Q: The target is a phage tail protein from Aurantimonadaceae, possibly a single domain of it: MSSFMIATFTPPDNPSPGTTETHEPKVIRADFGDGYTQAAPAGLNSDRAEIEATWEILTPPERDQLVAFFTERGGFAPFYYRFPWHAEARKWTVERWSETLVVGSYHRINATFRESFTLAV

The starting minibinder is: SEERDRRIRAEMRELARELRKEFPGTEREIIFSLVVHFLKKRHGIEPDREEYEMQKRWFKPIIEEVEREQ

All structures and binding effects here are predictions, not experimental findings.

In the binder's second helix, Ser33 rests against target Ile57 and Phe38 grazes target Tyr106. Binder loop residue Glu46 hydrogen-bonds to target Asn14, near the like-charged Asp13. Does Ser33→Lys/Phe38→Leu/Glu46→Ile compromise binding?

A: Yes, predicted binding falls sharply. Lys33 keeps the Ile57 contact and forms a salt bridge with target Glu56, but Leu38 and Ile46 make no lasting contact. The new charge pair apparently cannot offset the other effects.

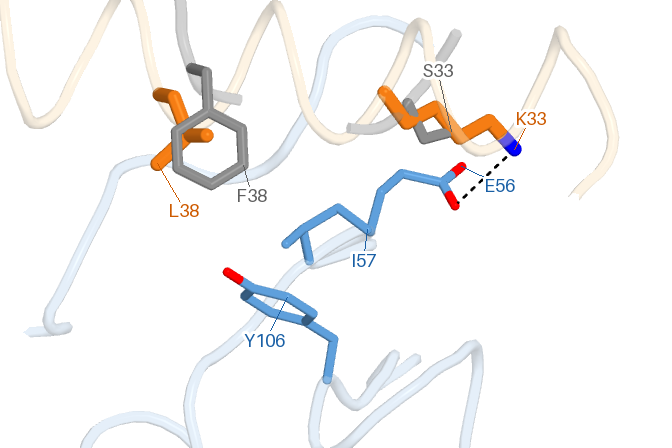
Ser33→Lys/Phe38→Leu near target Glu56, Ile57 and Tyr106, with old side chains gray, new ones orange and target residues blue. Only one of the repeated predictions is pictured each time, with dashes for its possible hydrogen bonds; the text goes by what most predictions agree on, which may be fewer bonds.

Q: Also in the second helix, His37 touches target Ile57 and Lys40 forms a salt bridge with target Asp13. Does Ser33→Asp/His37→Phe/Lys40→Arg/Glu46→Ser improve binding?

A: Yes, in the prediction, and this variant becomes the current lead. Phe37 spreads across target Ile57, Thr59 and Tyr106, while Arg40 keeps the salt bridge. Asp33 lies against target Ile57 and Glu56, despite sharing the latter's charge, and Ser46 leaves the interface. Broader nonpolar packing and less repulsion near Asp13 may both help, though no swap is isolated.

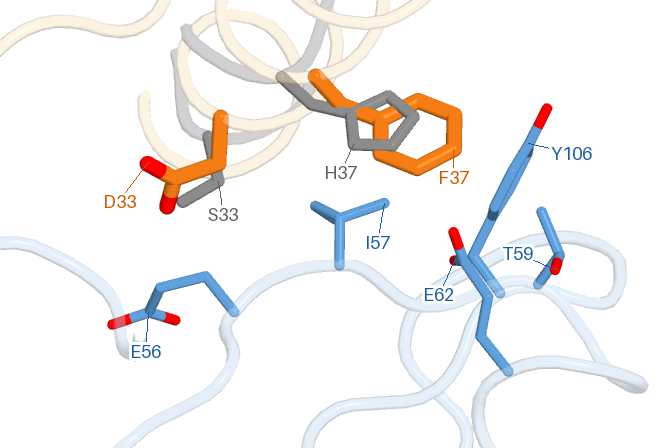
His37→Phe/Ser33→Asp beside target Glu56, Ile57, Thr59 and Tyr106.

Q: Binder loop residue Phe23 touches target Val103, Asp33 meets Glu56 and Ile57, and Lys41 pairs with target Glu62. In the third helix, Arg49 hydrogen-bonds to the target backbone at Pro17 and Thr19. Does Phe23→Tyr/Asp33→Val/Lys41→Arg/Arg49→Asp bind better or worse than the current lead?

A: Much worse, by prediction. Tyr23 still meets Val103, Val33 touches only Ile57, Arg41 bridges Asp13 and Glu62, and Asp49 bonds to the backbone of target Gly18. Binder Thr26 loses its packing on Val103, as does Arg40 on Asp13, suggesting a poorer overall fit.

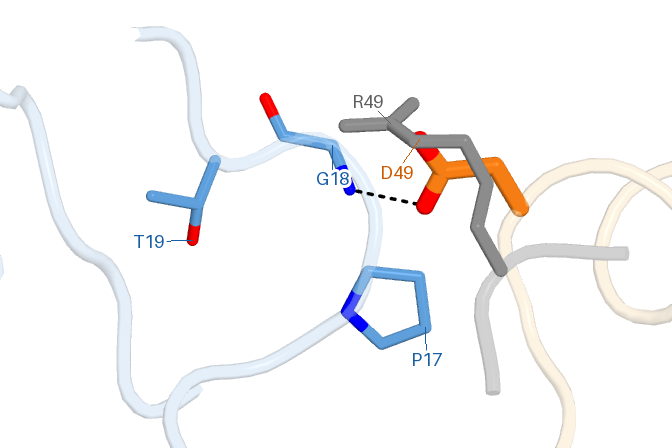
Arg49→Asp beside target Pro17, Gly18 and Thr19.

Q: Binder Tyr52, in the third helix, rests on target Pro17 near Arg49's hydrogen bonds, and Phe38 skims Tyr106. What would you expect from Phe38→Ile/Arg49→Phe/Tyr52→Trp?

A: Expect far weaker binding. Phe49 and Trp52 both lie against Pro17, but the backbone hydrogen bonds vanish and Ile38 has no steady contact. Ring packing may be a poor substitute for those bonds.

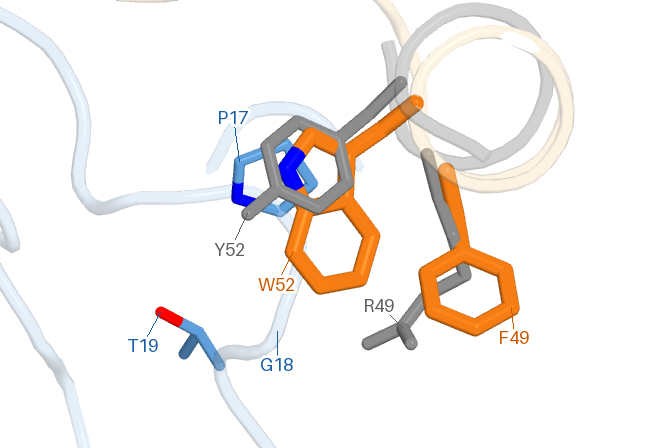
Arg49→Phe/Tyr52→Trp near target Pro17, Gly18 and Thr19.

Q: Does Arg49→Pro alone, at that same hydrogen-bonding position, outperform the current lead?

A: No, it is predicted to underperform. Pro49 touches target Pro17 but cannot donate hydrogen bonds, which probably explains the decline.

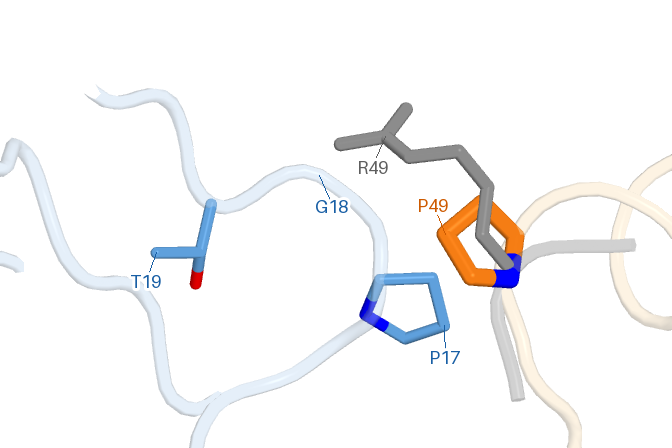
Arg49→Pro beside target Pro17, Gly18 and Thr19.

Q: Leu34, in the binder's second helix, nestles against target Ile57 and Tyr106. Should I expect Leu34→Phe to boost binding?

A: No, expect a steep decline. No reliable bound arrangement emerges, perhaps because a rigid ring is too bulky for this spot.

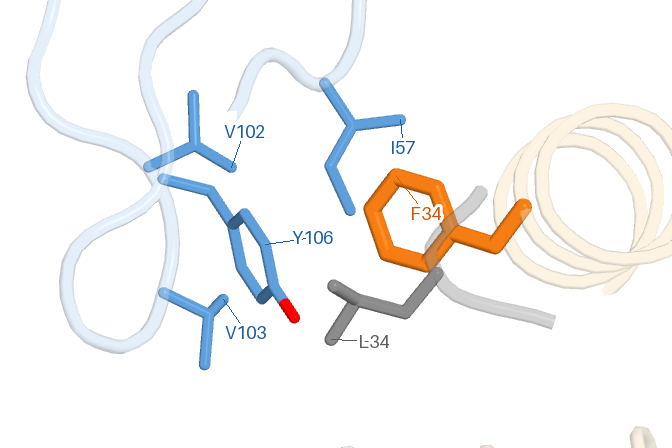
Leu34→Phe among target Ile57, Val102, Val103 and Tyr106.

Q: Binder Lys41 forms a salt bridge with Glu62 on a target helix. Does Lys41→Tyr compromise binding?

A: Yes, severely in the prediction, and the binder's placement becomes uncertain. Tyrosine lacks the positive charge that likely anchors this position.

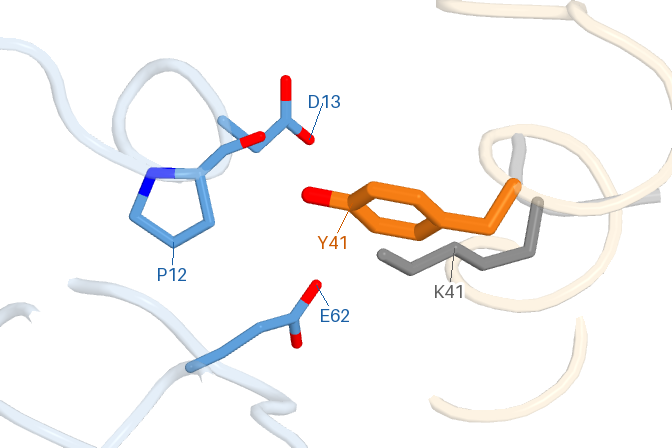
Lys41→Tyr overlaid on the current lead's pose, near target Pro12, Asp13 and Glu62.

Q: Does Leu34→Glu, at the contact with target Ile57 and Tyr106, improve binding?

A: No, computed binding is much worse, with no convincing complex. Burying a charge against nonpolar side chains is probably costly.

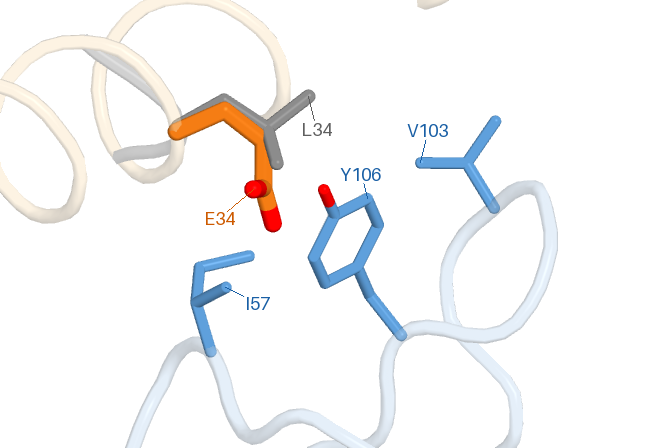
Leu34→Glu overlaid on the current lead's pose, near target Ile57, Val103 and Tyr106.

Q: Glu11, in the binder's first helix, has no steady target contact. Is Glu11→Leu better or worse?

A: Better; predicted binding improves, and this becomes the current lead. Leu11 also stays clear of the target, so contacts do not explain the gain. Leucine may stabilize the binder's own fold.

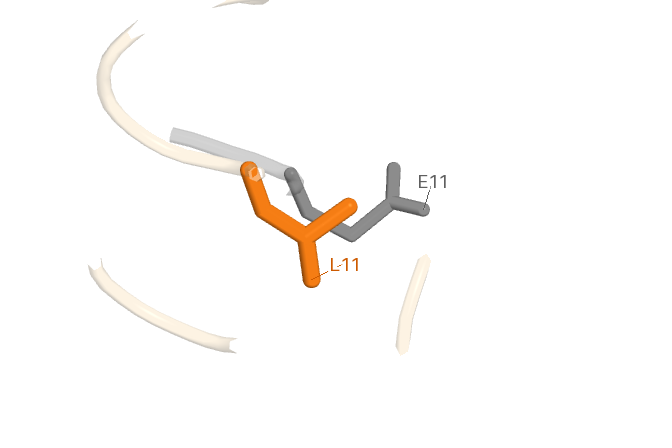
Glu11→Leu, with no target residue close enough to show.

Q: Binder Ile30, in the second helix, lies on target strand residues Val102 and Val103. Leu34 meets Ile57 and Tyr106, and Arg49 bonds to Pro17's backbone. What would you expect from Ile30→Phe/Leu34→Val/Arg49→Ser?

A: Expect much weaker binding, with no dependable docking position. Reshaping two nonpolar contacts and shortening a hydrogen-bond donor could each contribute.

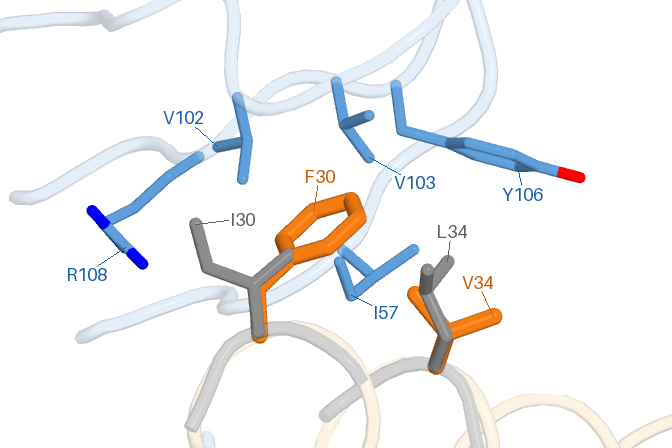
Ile30→Phe/Leu34→Val overlaid on the current lead's pose, near target Ile57, Val102, Val103 and Tyr106.

Q: Binder Thr26 and Asp48, both in loops, brush target Val103 and Pro17 respectively, while Phe38 grazes Tyr106. Does Thr26→Met/Phe38→Leu/Asp48→Val outperform the current lead?

A: No, it falls far behind in the prediction, and its placement is unclear. Such light contacts hardly explain that, so these residues may support the binder's shape.

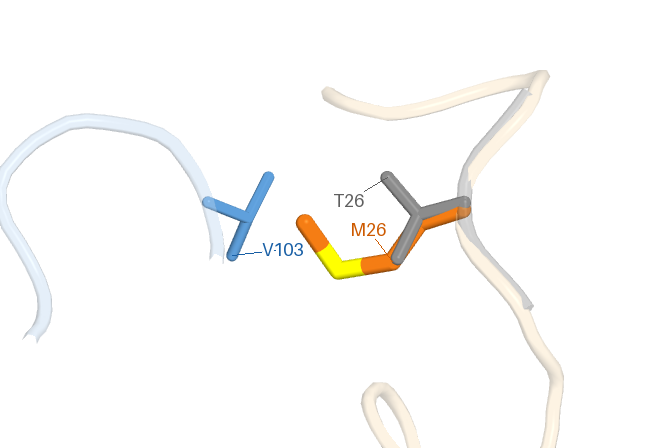
Thr26→Met overlaid on the current lead's pose, beside target Val103.

Q: Glu29, in the binder's second helix, makes no lasting target contact. Should I expect Glu29→Asp to boost binding?

A: No, expect a decline. Asp29 makes none either, so the cause may be aspartate's weaker tendency to form helices.

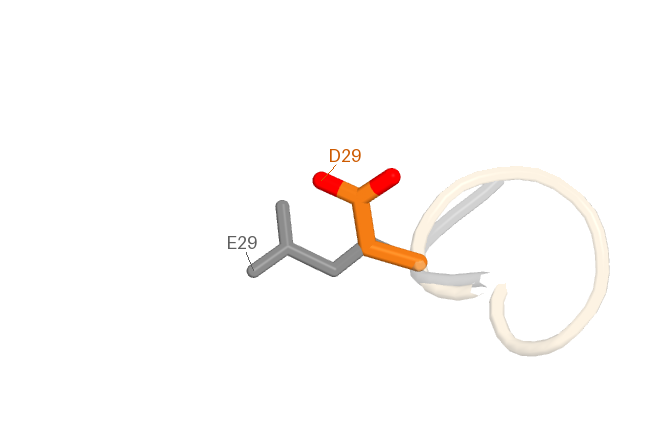
Glu29→Asp, with no target residue within drawing range.

Q: Binder Thr26 and Phe38 lightly touch target Val103 and Tyr106, Ile30 covers Val102 and Val103, and Arg40 pairs with Asp13. Does Thr26→Val/Ile30→Thr/Phe38→Tyr/Arg40→Ser compromise binding?

A: Yes, predicted binding drops greatly, leaving no trustworthy complex. Losing nonpolar surface at 30 and the charge at 40 are plausible, unseparated causes.

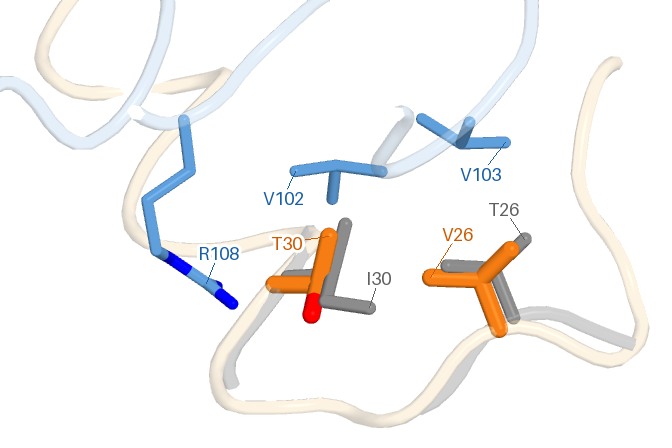
Ile30→Thr/Thr26→Val overlaid on the current lead's pose, near target Val102, Val103 and Arg108.

Q: Glu50, in the binder's third helix, has no steady partner on the target. Does Glu50→Ala improve binding?

A: No, it makes modelled binding much worse. Ala50 has no partner either, so the interface offers no explanation.

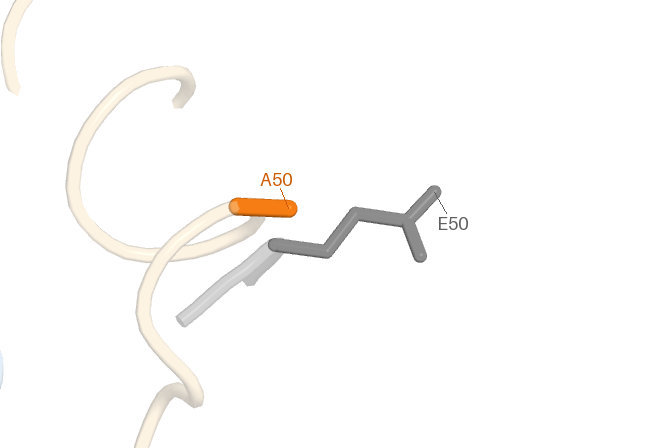
Glu50→Ala, with no target residue near enough to appear.

Q: In that helix, Glu51 and Gln55 make no steady target contact, while Tyr52 rests on target Pro17. Is Glu51→Met/Tyr52→Trp/Gln55→Met better or worse?

A: Better, by prediction, making it the current lead. Trp52 covers target Gly18 as well as Pro17, and neither methionine engages the target. The larger ring may help, but the methionines could act indirectly. Trp52 also appears in the earlier, poorer variant that replaces Arg49, so it guarantees no gain.

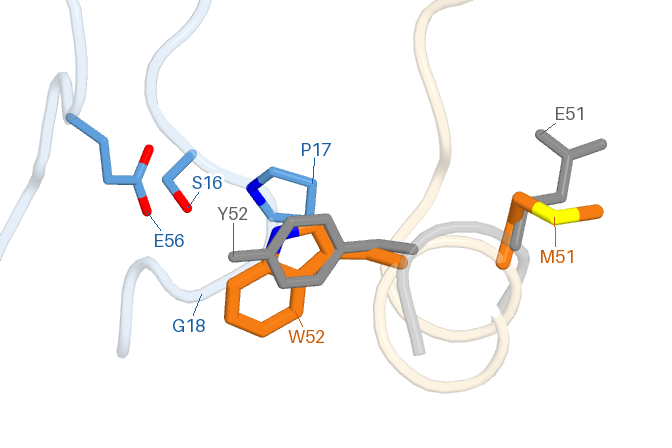
Tyr52→Trp/Glu51→Met near target Ser16, Pro17, Gly18 and Glu56.

Q: Binder Phe37 spans target Ile57, Thr59 and Tyr106, Phe38 skims Tyr106, and loop residue Pro47 brushes Pro17. What would you expect from Phe37→His/Phe38→Arg/Pro47→Ala?

A: Expect weaker binding. His37 reaches only Ile57, while Arg38 and Ala47 keep their faint contacts. Binder Phe23 gains contact with Tyr106, and Ile30 with Val102. Reduced packing at 37 is a plausible cause, though three residues change together.

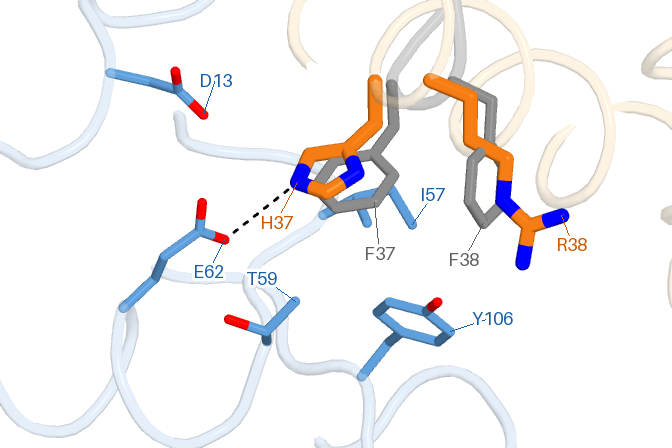
Phe37→His/Phe38→Arg near target Ile57, Thr59, Glu62 and Tyr106.

Q: Binder Asp33 lies against target Ile57 and the like-charged Glu56. Does Asp33→Ala outperform the current lead?

A: No, it is predicted to underperform. Ala33 retains only the Ile57 contact. Aspartate's fit here apparently outweighs any repulsion.

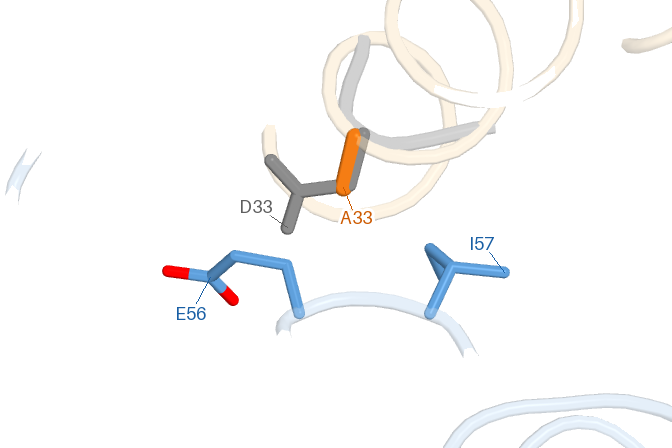
Asp33→Ala beside target Glu56 and Ile57.

Q: Should I expect Leu34→Arg, where the leucine meets target Ile57 and Tyr106, to boost binding?

A: No, expect a large decline, with no credible bound arrangement. Both charges and an aromatic ring fare badly here, suggesting a snug nonpolar site.

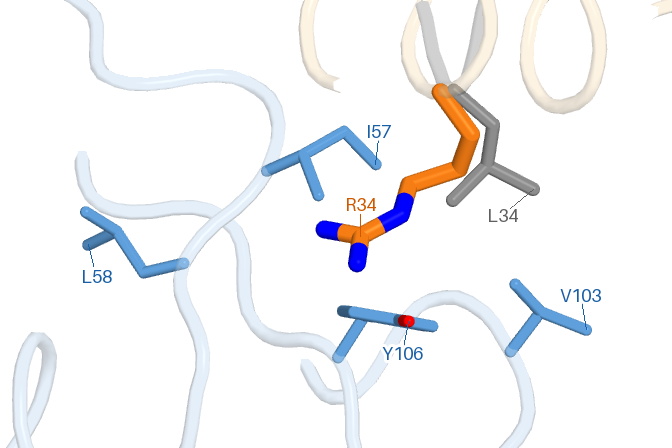
Leu34→Arg overlaid on the current lead's pose, near target Ile57, Leu58, Val103 and Tyr106.

Q: Which design is best overall?

A: The one carrying Glu11→Leu/Ser33→Asp/His37→Phe/Lys40→Arg/Glu46→Ser/Glu51→Met/Tyr52→Trp/Gln55→Met. It is predicted to bind far better than the start, with a confidently modelled interface.

Its sequence is: SEERDRRIRALMRELARELRKEFPGTEREIIFDLVVFFLRKRHGISPDREMWEMMKRWFKPIIEEVEREQ

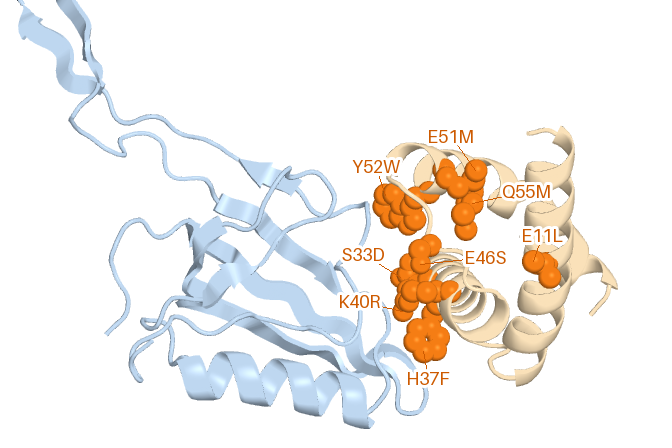
The final complex, with the target pale blue, the binder pale orange and side chains that differ from the start as orange spheres.

Q: What does this target want from a binder?

A: The predictions favor a well-fitted nonpolar center: binder Leu34 on target Ile57 and Tyr106, Phe37 on those two and Thr59, and Phe23, Thr26 and Ile30 around target Val103. They favor positive side chains at binder positions 40 and 41, facing target Asp13 and Glu62, and aspartate over alanine at 33. At the target's Pro17 loop, they favor Arg49 donating backbone hydrogen bonds, with a large aromatic at 52 alongside.

They argue against charge or extra bulk at 34, losing the charge at 41, and replacing Arg49. Every variant altering Phe38 also loses, though always with other swaps. Away from the interface, they favor Leu11 and keeping Glu29 and Glu50.